# Side-chain edits in a nanobody against a Francisella ABM domain-containing protein

Target, an ABM domain-containing protein from Francisella (possibly a single domain of it): MSEKIIVFVRLDSKNGRNSELYELAKKLIEPINSELGCIHYELGCNKDGTVFEVITFTDENSHKVHMDSKHVQNFLAEIKDLDVEIEIEKFKACT

Starting nanobody: QVQLQESGGGLVQPGGSLRLSCAASGSIRSILLDGWYRQDPGKGRELVALIFSTGEIQYAGSVKGRFTISRDNAKNTVYLEMSSLKPEDTAVYYCNALALYRSTIIRQFWGQGTQVTVSS

The site spans a helical stretch of the target, from Met67 to Lys80, and a strand from Val84 to Ile88. The nanobody's CDR1 and CDR2 face the helical part, while CDR3 pairs with the strand and also reaches Leu76 and Lys80. Numbering is sequential along each chain, with no antibody scheme applied.

All structures and binding changes come from computer prediction, not laboratory measurement. Each mutant is compared with the reference, the best design up to that point.

## Around target Leu76 and Lys80

The L33I edit alters a CDR1 leucine that lies against target Leu76 and Lys80. The mutant ranks higher and becomes the reference. Ile33 touches Leu76 and Ala77, suggesting that branching nearer the backbone fits this nonpolar patch of helix better.

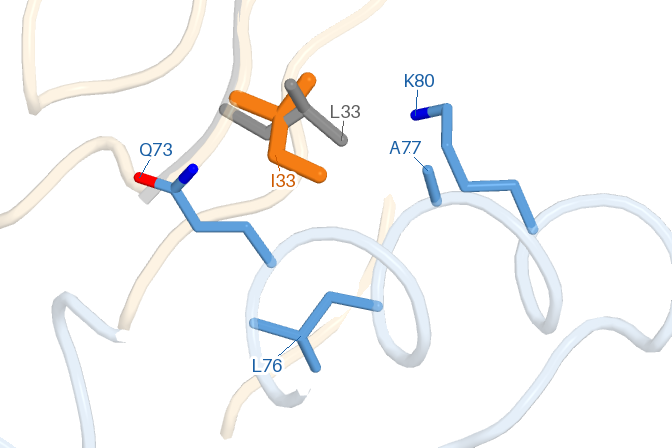
L33I beside target Gln73, Leu76, Ala77 and Lys80, with the old side chain gray, the new one orange and the target's residues blue. Here and below, any dashes link polar atoms that lie close in one sampled model; the text goes by what most predictions agree on, which may be fewer bonds.

Q108W replaces a CDR3 glutamine that hydrogen-bonds to target Lys80, including its backbone. Predicted affinity is lower, and Gln108 stays. The tryptophan contacts Leu76, Ile79 and Lys80 and bonds to the Leu76 backbone, but the hydrogen bonds to Lys80 disappear, and binder Ile33 and Phe52 lose target Ala77. The added nonpolar contact apparently cannot offset these losses.

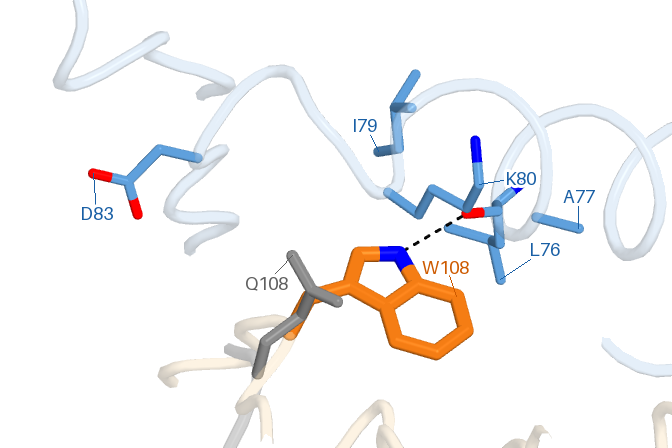
Q108W with target Leu76, Ala77, Ile79, Lys80 and Asp83.

A99V enlarges a CDR3 alanine with no lasting target contact. Computed binding is essentially unchanged, so the reference stands. The valine does not engage the target either.

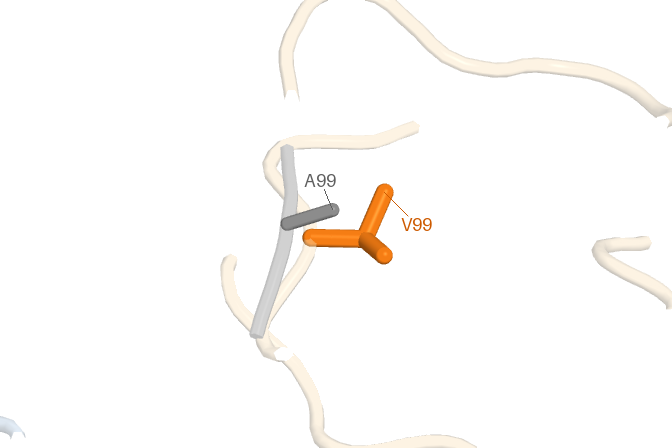
A99V, with no target residue close enough to show.

## CDR1 and CDR3 along the helix and strand

One mutant combines S30R and L32Y in CDR1 with I105T in CDR3. Ser30 has no steady partner, Leu32 grazes target Leu76, and Ile105 rests on Glu85. The combination is predicted to improve binding and is carried forward. Arg30 forms a salt bridge with target Asp68, Tyr32 covers Met67 and Leu76, and Thr105 stays against Glu85. The CDR1 gains plausibly outweigh binder Arg107 losing its Glu85 salt bridge and nearing the like-charged Lys14, though no edit is tested alone.

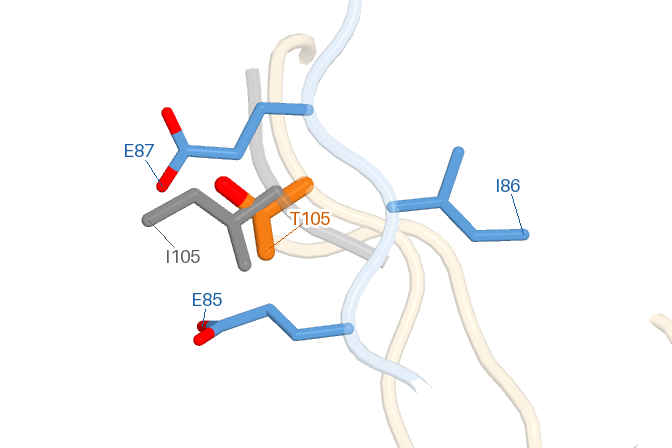
I105T next to target Glu85, Ile86 and Glu87.

Q108E puts a negative charge on the CDR3 side chain that hydrogen-bonds to target Lys80. Computed binding goes down sharply, and the edit is dropped. Glu108 makes a salt bridge with Lys80 but loses the glutamine's hydrogen bonds and sits near the target's acidic Asp83. A carboxylate cannot donate a hydrogen bond to a backbone carbonyl as an amide can, and repulsion probably adds to the cost.

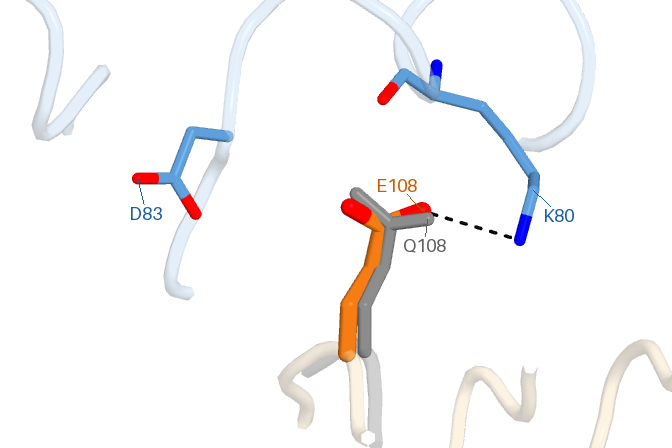
Q108E with target Lys80 and Asp83.

T54I, L98D and I106M are made together. CDR2 Thr54 touches target Gln73; in CDR3, Leu98 touches Leu76, and Ile106 contacts Ile86 and Ile88 while pairing with the Ile86 backbone. This mutant is expected to be a stronger binder and takes over as the reference. Ile54 spreads across Asp68, Lys70 and Gln73, and both it and neighboring Ser53 hydrogen-bond to Gln73. Asp98 forms a salt bridge with Lys80, while Met106 keeps the backbone pairing and reaches Leu76. The methionine may fill in for the removed leucine, letting position 98 supply a charge.

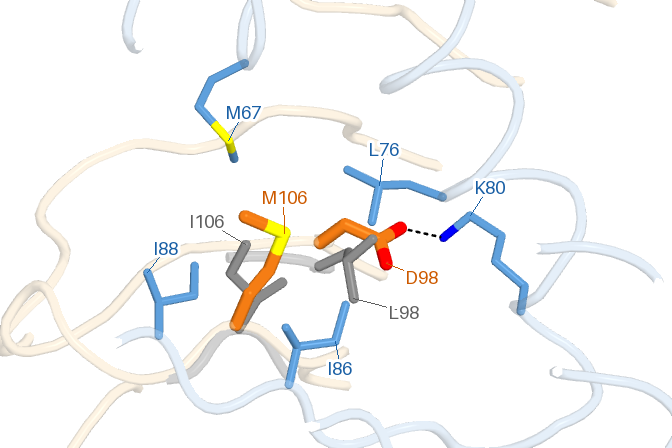
I106M and L98D among target Met67, Leu76, Lys80, Ile86 and Ile88.

## CDR1, CDR2 and the CDR3 turn

R30K, Y32E and I54M alter the binder's salt bridge to target Asp68, its ring against Met67 and Leu76, and its contact with Asp68, Lys70 and Gln73, respectively. The mutant ranks far lower and is discarded. No reliable bound arrangement emerges, so new contacts cannot be described. Placing an acid on a nonpolar patch near Asp68 is a plausible cause, but the other edits may contribute.

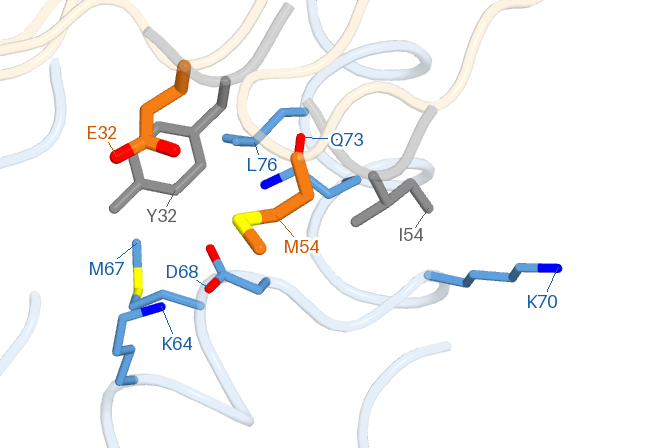
I54M and Y32E with target Lys64, Met67, Asp68, Lys70, Gln73 and Leu76.

F52L comes with S103G and T104G. CDR2 Phe52 lies against target Gln73 and Ala77, while in CDR3 Ser103 brushes Ile88 and Thr104 pairs with its backbone. Predicted affinity is higher, and all three edits are kept. Leu52 retains only Gln73, Gly103 is in faint contact with Glu87, and Gly104 preserves the pairing. Framework Tyr37 now meets target Lys80. The contacts offer little explanation, although glycines might ease the turn into the paired strand.

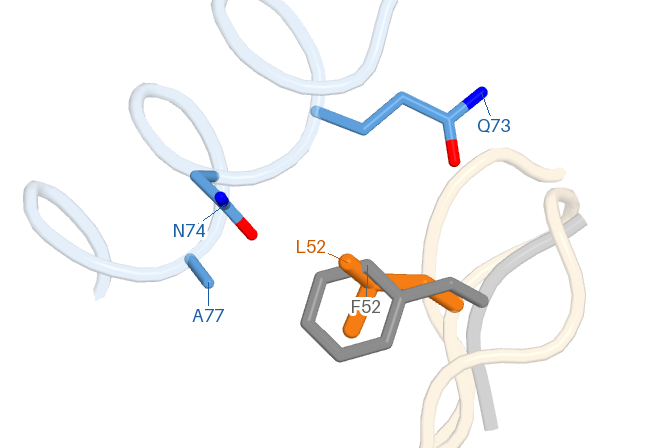
F52L beside target Gln73, Asn74 and Ala77.

## Loop positions away from the target

R29S removes a CDR1 arginine that has no stable partner on the target. The mutant ranks about level with the reference, which is retained. Ser29 also makes no steady contact, consistent with this charge mattering little.

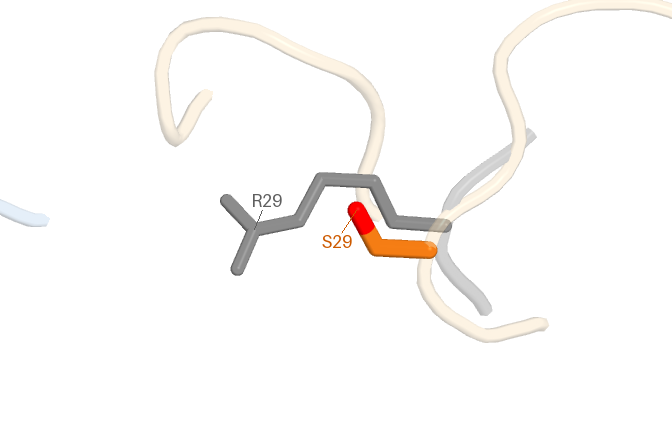
R29S, with no target residue within drawing range.

D34F in CDR1 and Y101L in CDR3 likewise change residues without persistent target contacts. Computed binding goes up, making this mutant the reference. Neither new side chain engages the target, and binder Gln108 loses some packing with Lys80, so the contacts do not explain the gain. An effect on loop shape is possible.

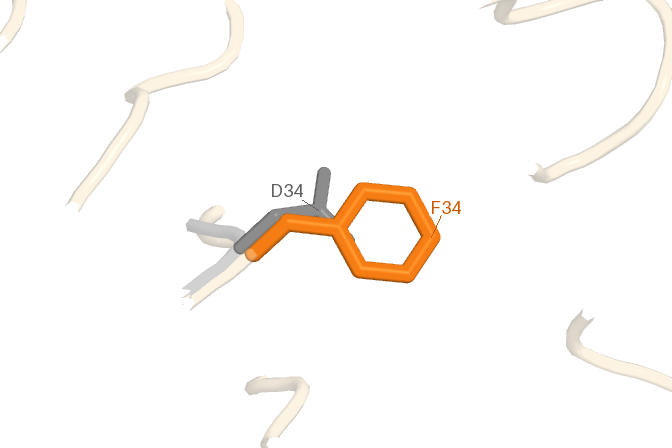
D34F, with no target residue near enough to appear.

## Target Gln73, Lys80 and the strand edge

D98E lengthens the CDR3 acid paired with target Lys80, and G104K adds a side chain where the binder's backbone bonds to Ile88. Together they are predicted to impair binding, and neither is adopted. Lys104 keeps the backbone bond, contacts Ile88 and gains a salt bridge with Glu89. Glu98, however, only skims Lys80 and Val84. Either the lost Lys80 salt bridge or the lost glycine could be responsible.

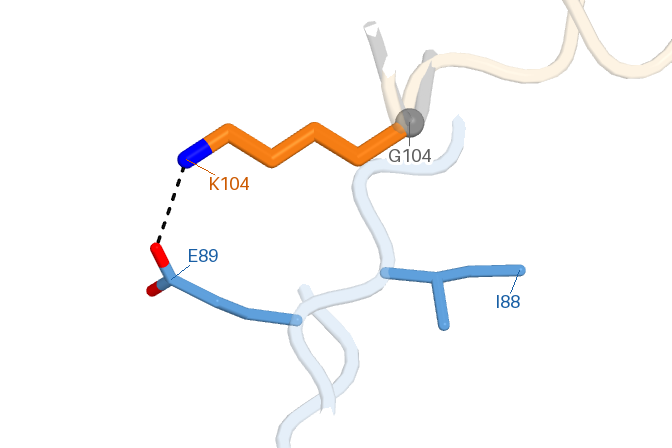
G104K with target Ile88 and Glu89.

S53G, E56L and G104S affect CDR2 Ser53, hydrogen-bonded to target Gln73; CDR2 Glu56, salt-bridged to Lys70; and Gly104, paired with Ile88. Predicted affinity is much lower, leaving the reference in place. Gly53 and Ser104 keep their backbone bonds, but the serine hydroxyl's bond to Gln73 is gone, and Leu56 touches Lys70 without balancing its charge. These polar losses probably account for part of the drop.

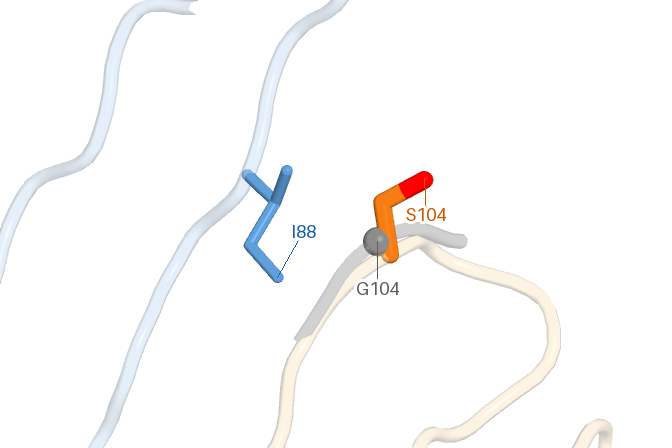
G104S next to target Ile88.

L52E makes the CDR2 side chain against target Gln73 acidic. The mutant ranks lower, so Leu52 remains. Glu52 still touches Gln73 but gains no hydrogen bond or salt bridge, and it likely pays for shedding water with nothing in return.

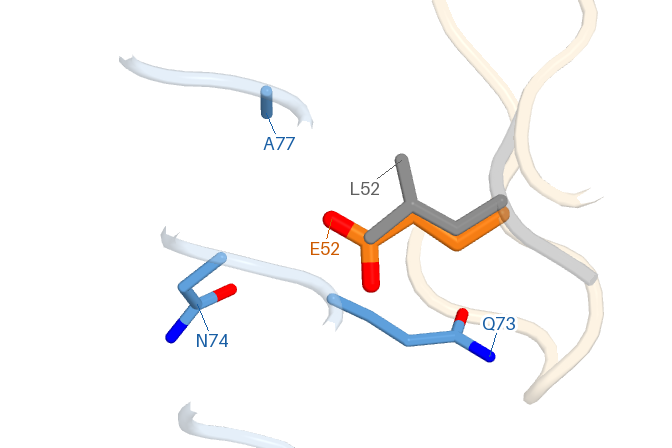
L52E beside target Gln73, Asn74 and Ala77.

I33V, S53A and T105I form another mutant. Binder Ile33 contacts target Leu76, Ala77 and Lys80, Ser53 bonds to Gln73, and Thr105 lies along Glu85 and Glu87, hydrogen-bonding to the latter. The result is expected to be a weaker binder and is set aside. Val33 no longer reaches Ala77, Ala53 keeps only its backbone bond, and Ile105 loses Glu87. Binder Arg107 regains its Glu85 salt bridge, apparently too little to replace a methyl group and the hydroxyls.

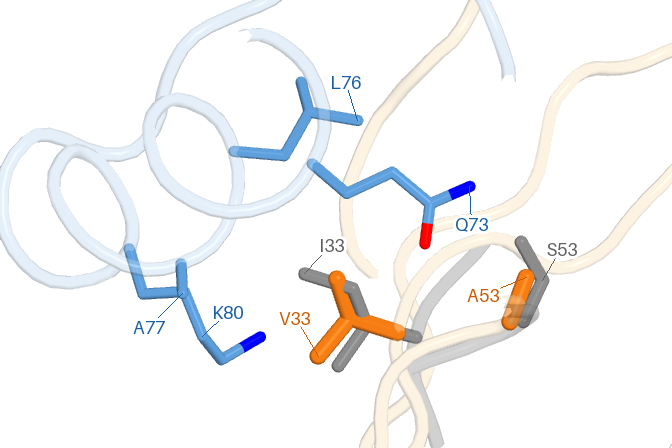
I33V and S53A with target Gln73, Leu76, Ala77 and Lys80.

L52S, E56K and D98W change the leucine against target Gln73 and the binder's acidic partners for Lys70 and Lys80. Computed binding falls steeply, and the reference is unchanged. The nanobody shifts on the target: Ser52 makes only glancing contact, Lys56 bonds to Gln73 through its backbone, and Trp98 settles against Leu76, Ile79 and Ile86. Both salt bridges vanish, and binder Tyr32 leaves Leu76. Lost charge pairing and added bulk may both drive the displacement.

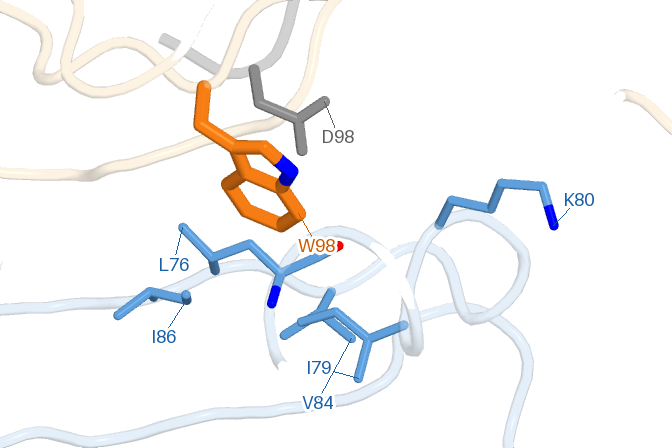
D98W among target Leu76, Ile79, Lys80, Val84 and Ile86.

D98Y and T105W put aromatic rings in place of the CDR3 partners of target Lys80 and Glu87. The pair is predicted to impair binding and is not kept. Tyr98 contacts Leu76 and Ile79 and bonds to the Val84 backbone, Trp105 leans on Glu87, and binder Arg107 pairs with Glu85. These gains seem worth less than the lost Lys80 salt bridge and Glu87 hydrogen bond.

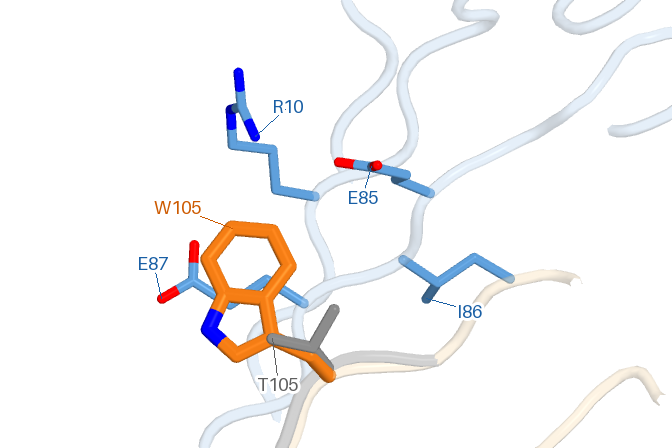
T105W with target Arg10, Glu85, Ile86 and Glu87.

G104V alone changes the CDR3 glycine paired with the backbone of target Ile88. Predicted affinity is lower, and Gly104 stays. Valine keeps the pairing and adds contact with Ile88, so the contacts do not explain the loss. The loop may favor a backbone shape that is easier for glycine.

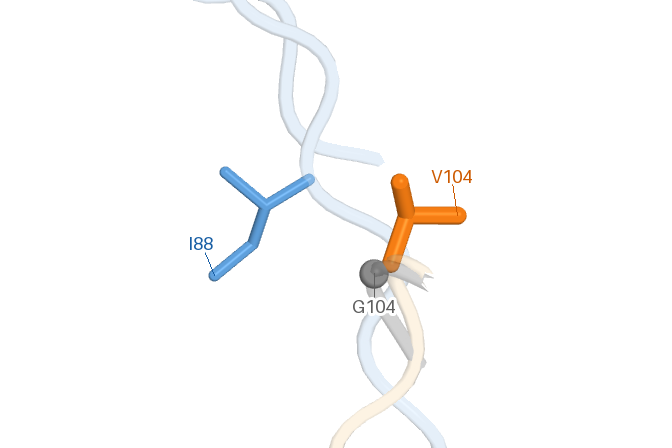
G104V against target Ile88.

## The interface as a whole

The best design is the reference established by D34F and Y101L. It also carries S30R, L32Y, L33I, F52L, T54I, L98D, S103G, T104G, I105T and I106M. It ranks far higher than the starting nanobody, and its interface is predicted with confidence.

Its sequence: QVQLQESGGGLVQPGGSLRLSCAASGSIRRIYIFGWYRQDPGKGRELVALILSIGEIQYAGSVKGRFTISRDNAKNTVYLEMSSLKPEDTAVYYCNADALLRGGTMRQFWGQGTQVTVSS

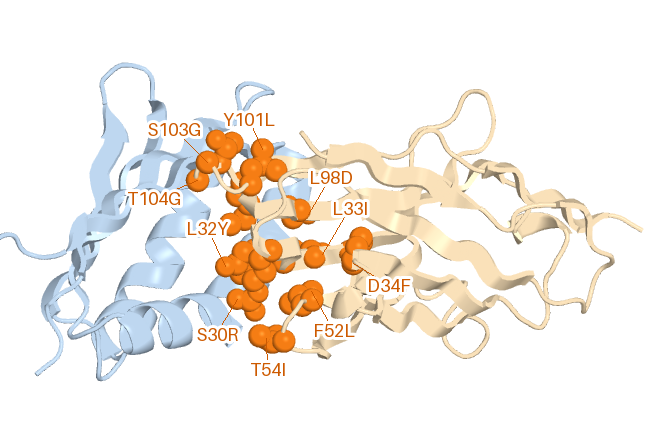
The final complex, with the target pale blue, the binder pale orange and side chains that differ from the start shown as orange spheres.

The predictions favor nonpolar coverage of the target's Met67, Leu76 and Ala77, supplied by binder Tyr32, Ile33 and Met106. Around this patch they favor matched charges: binder Arg30 for Asp68, Glu56 for Lys70 and the short Asp98 for Lys80. Target Lys80 is also best served by a neutral amide at binder position 108, and target Gln73 by the Ser53 hydroxyl flanked by aliphatic Leu52 and Ile54. Along the strand, the favored arrangement is backbone pairing from binder Gly104 and Met106 to Ile88 and Ile86, with the Thr105 hydroxyl bonding to Glu87.

Single edits support isoleucine at 33 and argue against glutamate at 52 or 108, tryptophan at 108 and valine at 104; the other preferences rest on combined edits and are less certain. In general, the predictions disfavor adding bulk or charge at the expense of a well-placed hydrogen bond or salt bridge, even when new contacts result.